Fitting a minibinder to a GIY-YIG nuclease family protein

A surface that mixes nonpolar side chains, charges and backbone polar groups poses a chemical problem: a binder must bury what is greasy while compensating every polar group it takes out of water. Here the surface belongs to a GIY-YIG nuclease family protein from Actinomadura, and the binder has 71 residues. All structures and outcomes below are computed predictions, plausible but unverified by measurement.

Target sequence: MNLDETVNVSVRFSWELMGEVILDHKGSLAFPRMQFPWDGGGVYRITGRRPIETTSAYDRRSRWFFYIGQSRDIPARLNKYRNPGPNQATNIRVNEALRAELRQGTRISLSVAREMRIKVGKEWRDLDTGSTIQRTLAESAALMQAYATEDLGDVDILNKGLDDSVDREFKDAPWP

Starting binder: MEDEFEEFARFMALLRRNWRRFRRRKRKDGHPAMIVRNGNLRVRVEAETDDDGDHVVVTLTVQFYFRKRDR

Here is the predicted structure of the unmutated complex.
Amino acid sequence: MNLDETVNVSVRFSWELMGEVILDHKGSLAFPRMQFPWDGGGVYRITGRRPIETTSAYDRRSRWFFYIGQSRDIPARLNKYRNPGPNQATNIRVNEALRAELRQGTRISLSVAREMRIKVGKEWRDLDTGSTIQRTLAESAALMQAYATEDLGDVDILNKGLDDSVDREFKDAPWP
Amino acid sequence: MEDEFEEFARFMALLRRNWRRFRRRKRKDGHPAMIVRNGNLRVRVEAETDDDGDHVVVTLTVQFYFRKRDR
Repeated sequence: MNLDETVNVSVRFSWELMGEVILDHKGSLAFPRMQFPWDGGGVYRITGRRPIETTSAYDRRSRWFFYIGQSRDIPARLNKYRNPGPNQATNIRVNEALRAELRQGTRISLSVAREMRIKVGKEWRDLDTGSTIQRTLAESAALMQAYATEDLGDVDILNKGLDDSVDREFKDAPWP
Repeated sequence: MEDEFEEFARFMALLRRNWRRFRRRKRKDGHPAMIVRNGNLRVRVEAETDDDGDHVVVTLTVQFYFRKRDR
């Protein structure tokens, strides 16, 4: 039985700012248009910057927030946040949270990583955005980095409260 | 190599789903760390970020510690 095994995995993200997430004149959530040649696969990052007067260390409301996800079709995924079905609890919670932030004056932007590379051991390889496992690895790397972000002190990771899969307990994890 | 990559990806997804058990330790050397224990296995995950303006590289260092012979 090995006492000390180390695995290093690096993910290289080429983040591209797509634009702002806003409320339209009807009060509905609107994402930037992404009408360029692309299969839609990758990792997305929703970033909020709150007005300083709405922040509170006491209420645990930080200056910045992130919400991070992945999809094989990011435009379609975001449209489900914009227009959730009645039984889509996570999508409803995300829709409501972002709209509440926008009503409070938070500036929200969307970035995507369409091209990513991954290194296991010594070789960099293109990350296959068509692979659910590889997209999930990239999402996990981005989320772990966000959770472990150095003490700027003031970043909320909204996935914690909105994404049921992140809140699940680690009950019966055997040896890896 | 593809199999090891997929297994690591599944392992990371499992840890992500159970992040509440991670104990975020205070940074002393500039690298944040998360530690979880599950039975005889201890897993330490450290994330390091490098930003050169064009790319952001996140390096995850996952260390596995197995408890020898029951103590």

Each mutant is made from the working design, the best binder so far, and compared with it. At first this is the starting binder, which has no reliable placement on the target.

Is the mutant with phenylalanine 8 to leucine, methionine 12 to leucine, leucine 14 to valine and arginine 27 to lysine a gain, a loss or neutral for binding?

Result: Neutral, as predicted. The three positions in the binder's first helix stay nonpolar, and loop position 27 stays positive. These conservative changes yield no dependable binding mode, so the starting binder is kept.

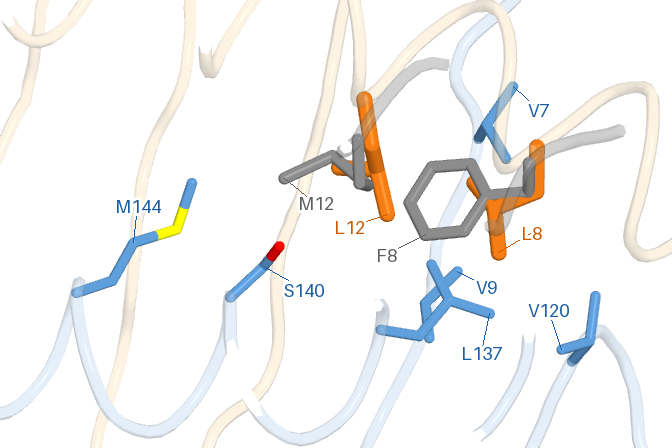
Phenylalanine 8 to leucine and methionine 12 to leucine, with old side chains gray, new ones orange, and target residues, including Val9 and Leu137, blue. Here and below, any dashes link polar atoms that lie close in one sampled model; the text counts only contacts that most of the models share.

Might phenylalanine 5 to methionine, glutamate 6 to glutamine, arginine 17 to proline and tyrosine 65 to asparagine make binding poorer?

Result: No; similar binding is expected. The first helix loses a ring and two charges, and the fourth strand loses a ring. Proline usually disrupts helices, but with neither binder convincingly docked, there may be little to lose.

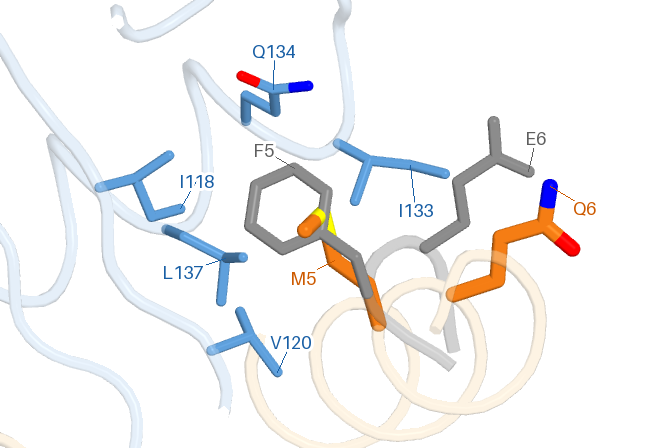
Phenylalanine 5 to methionine and glutamate 6 to glutamine, with target Ile118, Val120 and Gln134.

Is binding gained or reduced with glutamate 2 to aspartate and asparagine 18 to tryptophan?

Result: Neither; predicted binding is about the same. A shorter acid and a large aromatic ring on the first helix leave the placement unresolved.

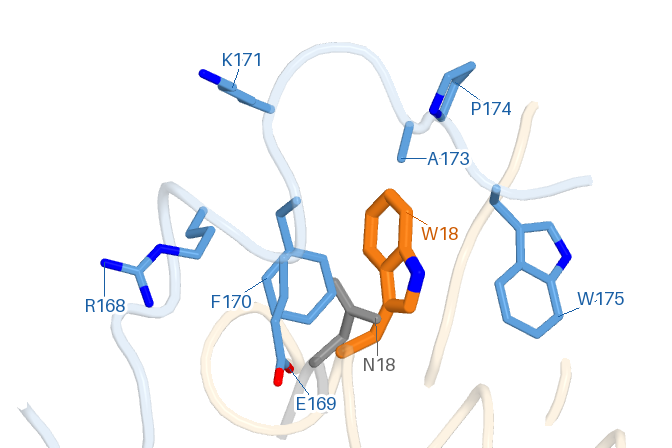
Asparagine 18 to tryptophan, with target Phe170, Pro174 and Trp175.

Which direction does binding move with glutamate 6 to arginine, asparagine 18 to methionine, arginine 21 to alanine and glutamine 63 to threonine?

Result: Nowhere; the prediction stays essentially flat. Charge is rearranged along the helix, and the fourth strand receives a residue that generally suits strands, yet no trustworthy contacts emerge.

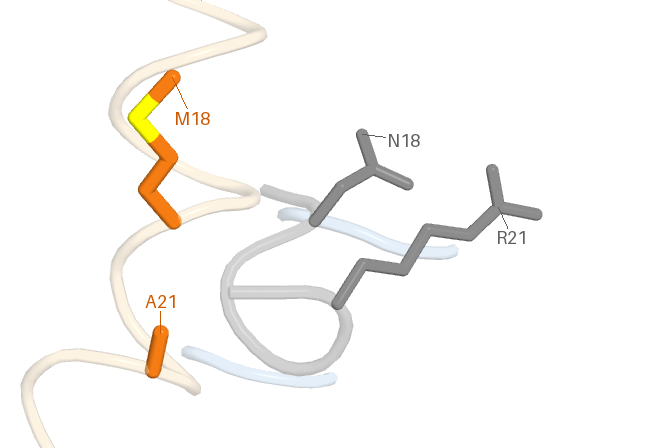
Asparagine 18 to methionine and arginine 21 to alanine, with the old binder laid onto the new pose and no target residue near enough to draw.

Is leucine 14 to phenylalanine with asparagine 38 to glutamine harmful or helpful?

Result: Neither, according to the model. With a bulkier helix residue and a longer loop amide, the binder still has no definite position.

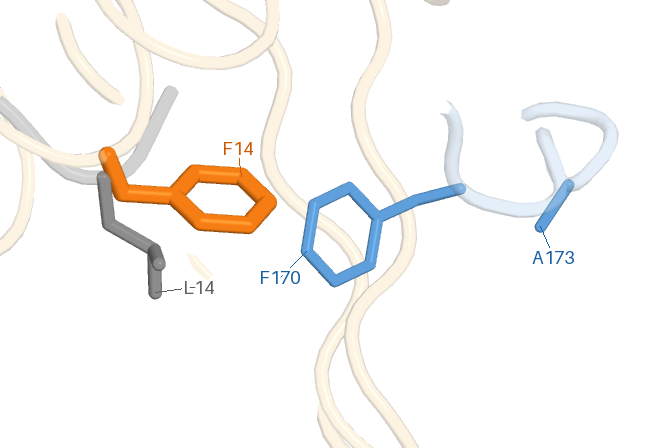
Leucine 14 to phenylalanine, with target Phe170 and Ala173.

Does asparagine 18 to valine with valine 56 to isoleucine count as gain, loss or neutral?

Result: Neutral for predicted binding. A little more nonpolar surface on the helix and fourth strand does not settle how the proteins meet.

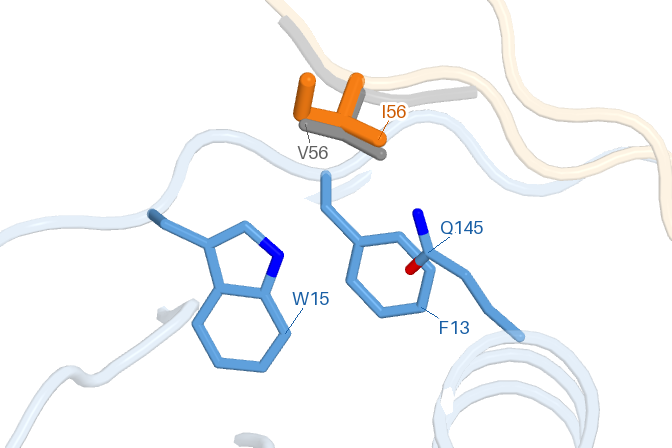
Valine 56 to isoleucine, with target Phe13, Trp15 and Gln145.

Might the mutant with leucine 14 to tryptophan and arginine 16 to lysine bind more poorly?

Result: No; computed binding is similar, and the starting binder stays. Valine, phenylalanine and tryptophan at helix position 14 all leave the docking uncertain. Ties under these conditions say little about what an established interface would tolerate.

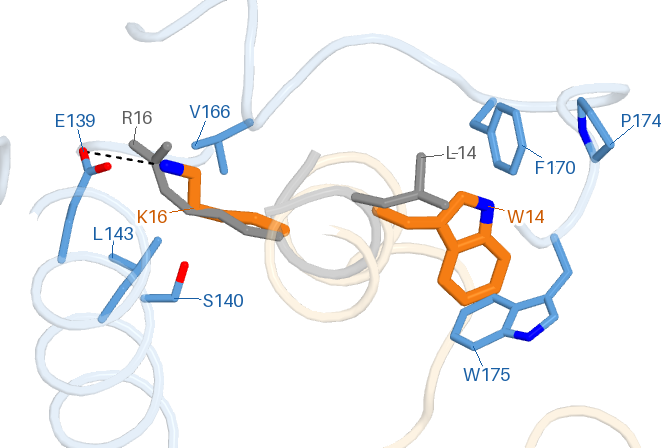
Arginine 16 to lysine and leucine 14 to tryptophan, with target Glu139, Ser140 and Phe170.

Is binding gained or reduced with leucine 60 to phenylalanine and valine 62 to leucine?

Result: Gained, by a large predicted margin. A well-defined complex appears, in which the backbones of binder Phe60 and Leu62 hydrogen-bond to target Val9 and Val7, respectively. This pairs the fourth strand with a target strand. The Phe60 ring also rests against Leu137, Ser140, Ala141 and Met144 of a target helix.

The larger ring plausibly fills space beside the small serine and alanine and holds the strands in register, although neither mutation is tested alone. This mutant becomes the working design.

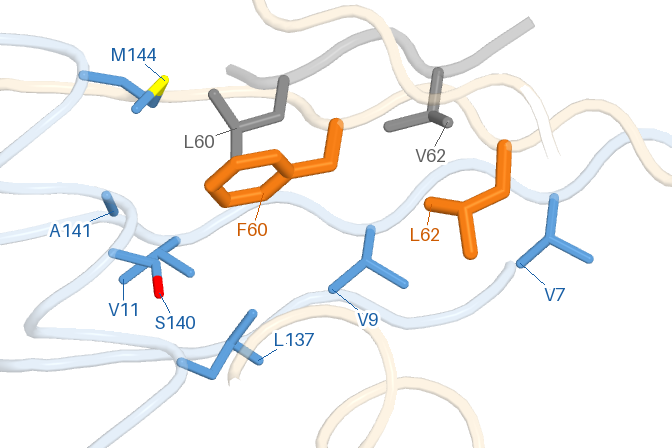
Leucine 60 to phenylalanine and valine 62 to leucine, with target Val7, Val9, Leu137 and Met144.

Which way does binding move with phenylalanine 8 to methionine, arginine 10 to alanine, alanine 13 to aspartate and arginine 67 to isoleucine?

Result: Predicted binding stays roughly level. Binder Met8 keeps the contact with target Val9 but loses Leu137, and position 67 lets go of target Met1. Position 10 has no steady partner either way, while binder Asp13 only grazes target Thr136. The lost contacts may be peripheral or offset by other changes. The mutations are not kept.

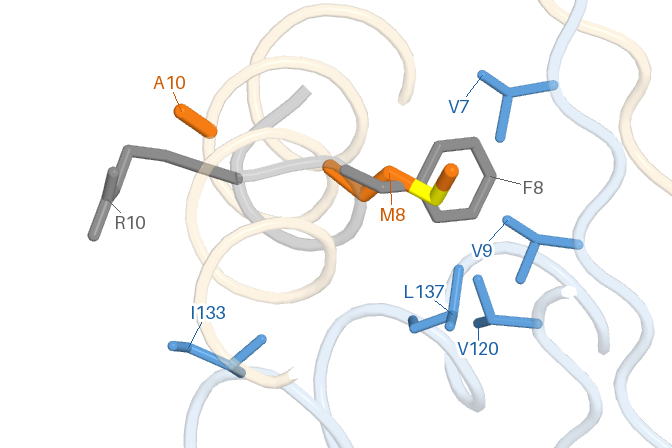
Phenylalanine 8 to methionine and arginine 10 to alanine, with target Val7, Val9 and Leu137.

Is combining phenylalanine 8 to tryptophan, methionine 12 to leucine, tryptophan 19 to glutamate and valine 57 to tyrosine harmful or helpful?

Result: Harmful, the model predicts. Binder Trp19 lies against target Tyr147, Ile157, Asn159 and Lys160, whereas glutamate finds no lasting partner. Position 12 loses a hydrogen bond to target Ser140, position 8 trades target Leu137 for Val7, and position 57 trades target Arg12 for Trp124 as the binder shifts.

A small, strongly hydrated acid is probably a poor substitute for a broad ring, but any of the four mutations may contribute. The working design stands.

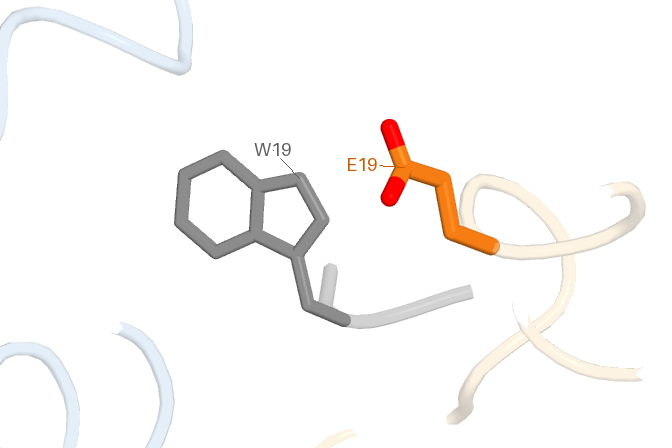
Tryptophan 19 to glutamate, with the old binder overlaid on the new pose and no target residue within drawing range.

Gain, loss or neutral: which describes alanine 9 to leucine, methionine 34 to valine, aspartate 54 to leucine and tyrosine 65 to histidine?

Result: A large predicted gain. Binder Ala9 touches target Ile133, while the longer leucine meets target Phe170, a suitable nonpolar partner. The binder repositions, bringing its Phe8 to target Val7 and its Leu15 to target Met144, and its Arg16 gains a hydrogen bond to the backbone of target Thr136.

Binder Tyr65 contacts both ends of the target chain, but histidine only brushes target Leu3. Position 54 still skims target Ser14, and position 34 remains without a steady contact. Better seating of the helix may explain the gain, though the contacts cannot assign it to one mutation. All four enter the working design.

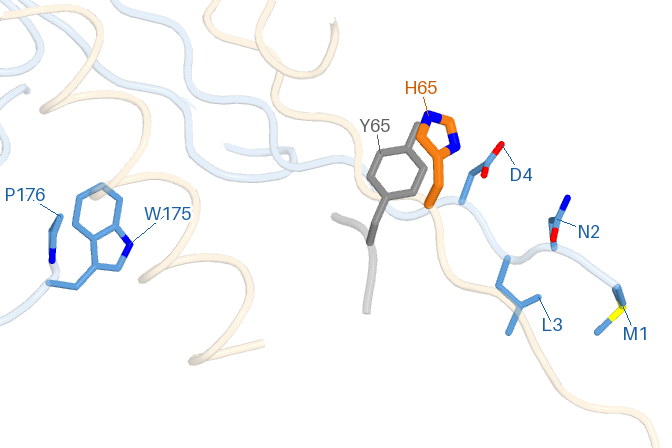
Tyrosine 65 to histidine, with target Met1, Leu3, Trp175 and Pro176.

Might tryptophan 19 to asparagine with lysine 68 to valine weaken binding?

Result: Yes, much poorer binding is expected. Asparagine gives up the tryptophan's contacts with target Leu143, Tyr147, Ile157 and Asn159, and its hydrogen bond to the backbone of target Lys160. Binder Val68 extends the strand pairing to target Met1, but the binder shifts and its Leu9 and Leu15 lose contacts.

Both mutants that replace Trp19 fare worse, suggesting that its large ring anchors the helix. Neither mutation is retained.

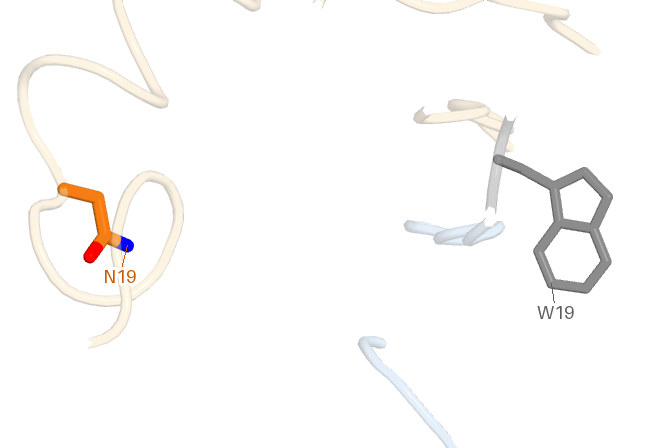
Tryptophan 19 to asparagine, with the old binder superposed on the new pose and no target residue close enough to show.

Is binding gained or reduced with alanine 13 to glutamine and valine 56 to alanine?

Result: Reduced, and sharply, in the prediction. Position 13 exchanges a glancing contact with target Asp167 for one with Thr136. Binder Ala56 keeps valine's backbone bond to target Phe13 and its contacts with Phe13 and Gln145, so the local contacts do not explain the drop.

Elsewhere the binder moves, and its Leu9 leaves target Phe170. Alanine's weaker preference for strands could be responsible, as could the glutamine. The mutant is set aside.

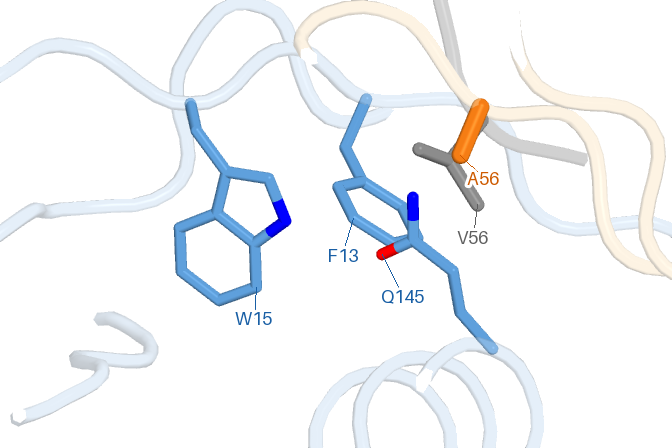
Valine 56 to alanine, with target Phe13, Trp15 and Gln145.

Which direction does binding move with alanine 13 to glutamine and phenylalanine 64 to aspartate?

Result: Steeply downward, as modelled. Binder Asp64 preserves the backbone bond to target Glu5 but loses the ring's packing against target Glu5 and Val7. An acid beside that glutamate may also be repelled. Binder Gln13 has no stable contact, yet it appears in the previous mutant too and cannot be cleared of blame. The working design is unchanged.

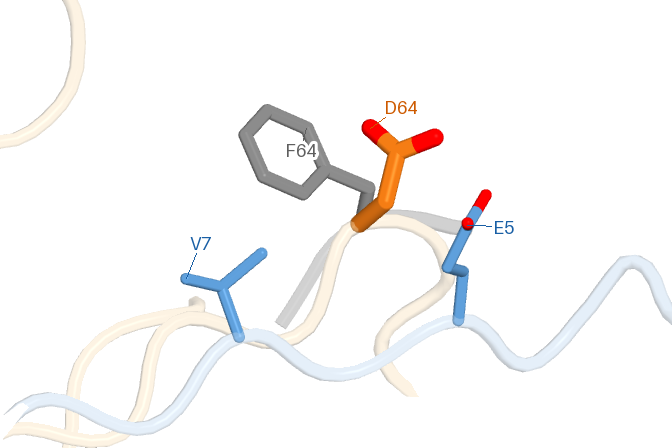
Phenylalanine 64 to aspartate, with target Glu5 and Val7.

Are arginine 16 to lysine, phenylalanine 64 to aspartate, phenylalanine 66 to lysine and lysine 68 to arginine together harmful or helpful?

Result: Very harmful to predicted binding. Binder Arg16 forms a salt bridge with target Glu139 and hydrogen bonds with target Ser140 and the backbones of Thr136 and Leu162. In the shifted complex, lysine merely leans on target Phe170. It keeps the charge but lacks arginine's flat array of hydrogen-bond donors, a difference probably hidden earlier, when there was no defined interface.

Binder Asp64 and Lys66 lose the backbone bonds to target Glu5 and Leu3 and keep only faint contacts, while Arg68 has no steady partner. Helix and strand both suffer, so the cause cannot be isolated. The mutant is discarded.

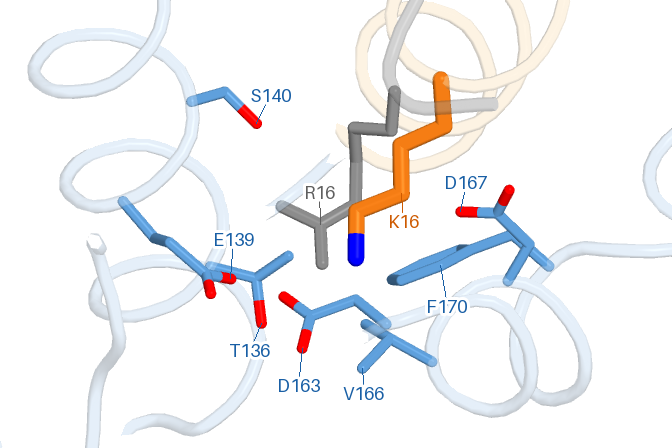
Arginine 16 to lysine, with target Thr136, Glu139, Ser140 and Phe170.

The best design overall carries alanine 9 to leucine, methionine 34 to valine, aspartate 54 to leucine, leucine 60 to phenylalanine, valine 62 to leucine and tyrosine 65 to histidine. It has a confidently modelled interface and is predicted to bind far better than the start.

Final binder: MEDEFEEFLRFMALLRRNWRRFRRRKRKDGHPAVIVRNGNLRVRVEAETDDDGLHVVVTFTLQFHFRKRDR

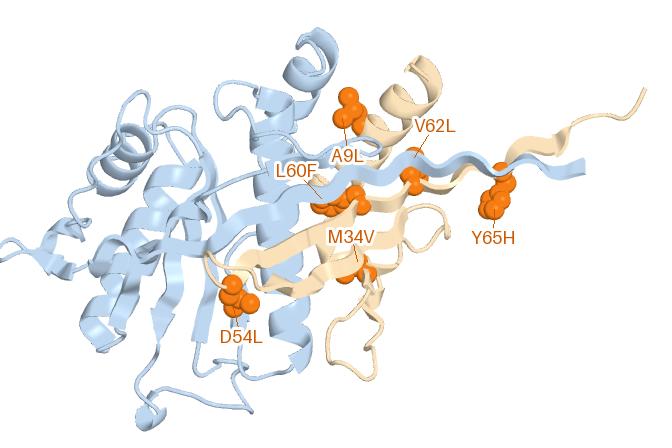
The whole final complex, with the target pale blue, the binder pale orange and side chains that differ from the start as orange spheres.

The predictions favor a binder that pairs a strand with the target and lays a helix alongside. Binder positions 56, 58, 60, 62, 64 and 66 make backbone hydrogen bonds along the target strand from Phe13 to Leu3. The favored side chains there are nonpolar: valine at 56 and 58, leucine at 62, and phenylalanine at 60, 64 and 66, with the ring at 60 reaching the target helix around Met144.

On the binder helix, the predictions favor nonpolar residues at 8, 9, 12 and 15, arginine at 16 facing target Glu139, and tryptophan at 19 against target Tyr147 and Ile157. Salt bridges from binder Arg24 to target Glu150 and Asp151, and from binder Glu48 and Asp50 to target Arg12, are modelled but untested by mutation. Although the evidence comes from combined mutations, the predictions argue against small polar residues at 19, lysine at 16, charges at 64 and 66, glutamine at 13 and alanine at 56.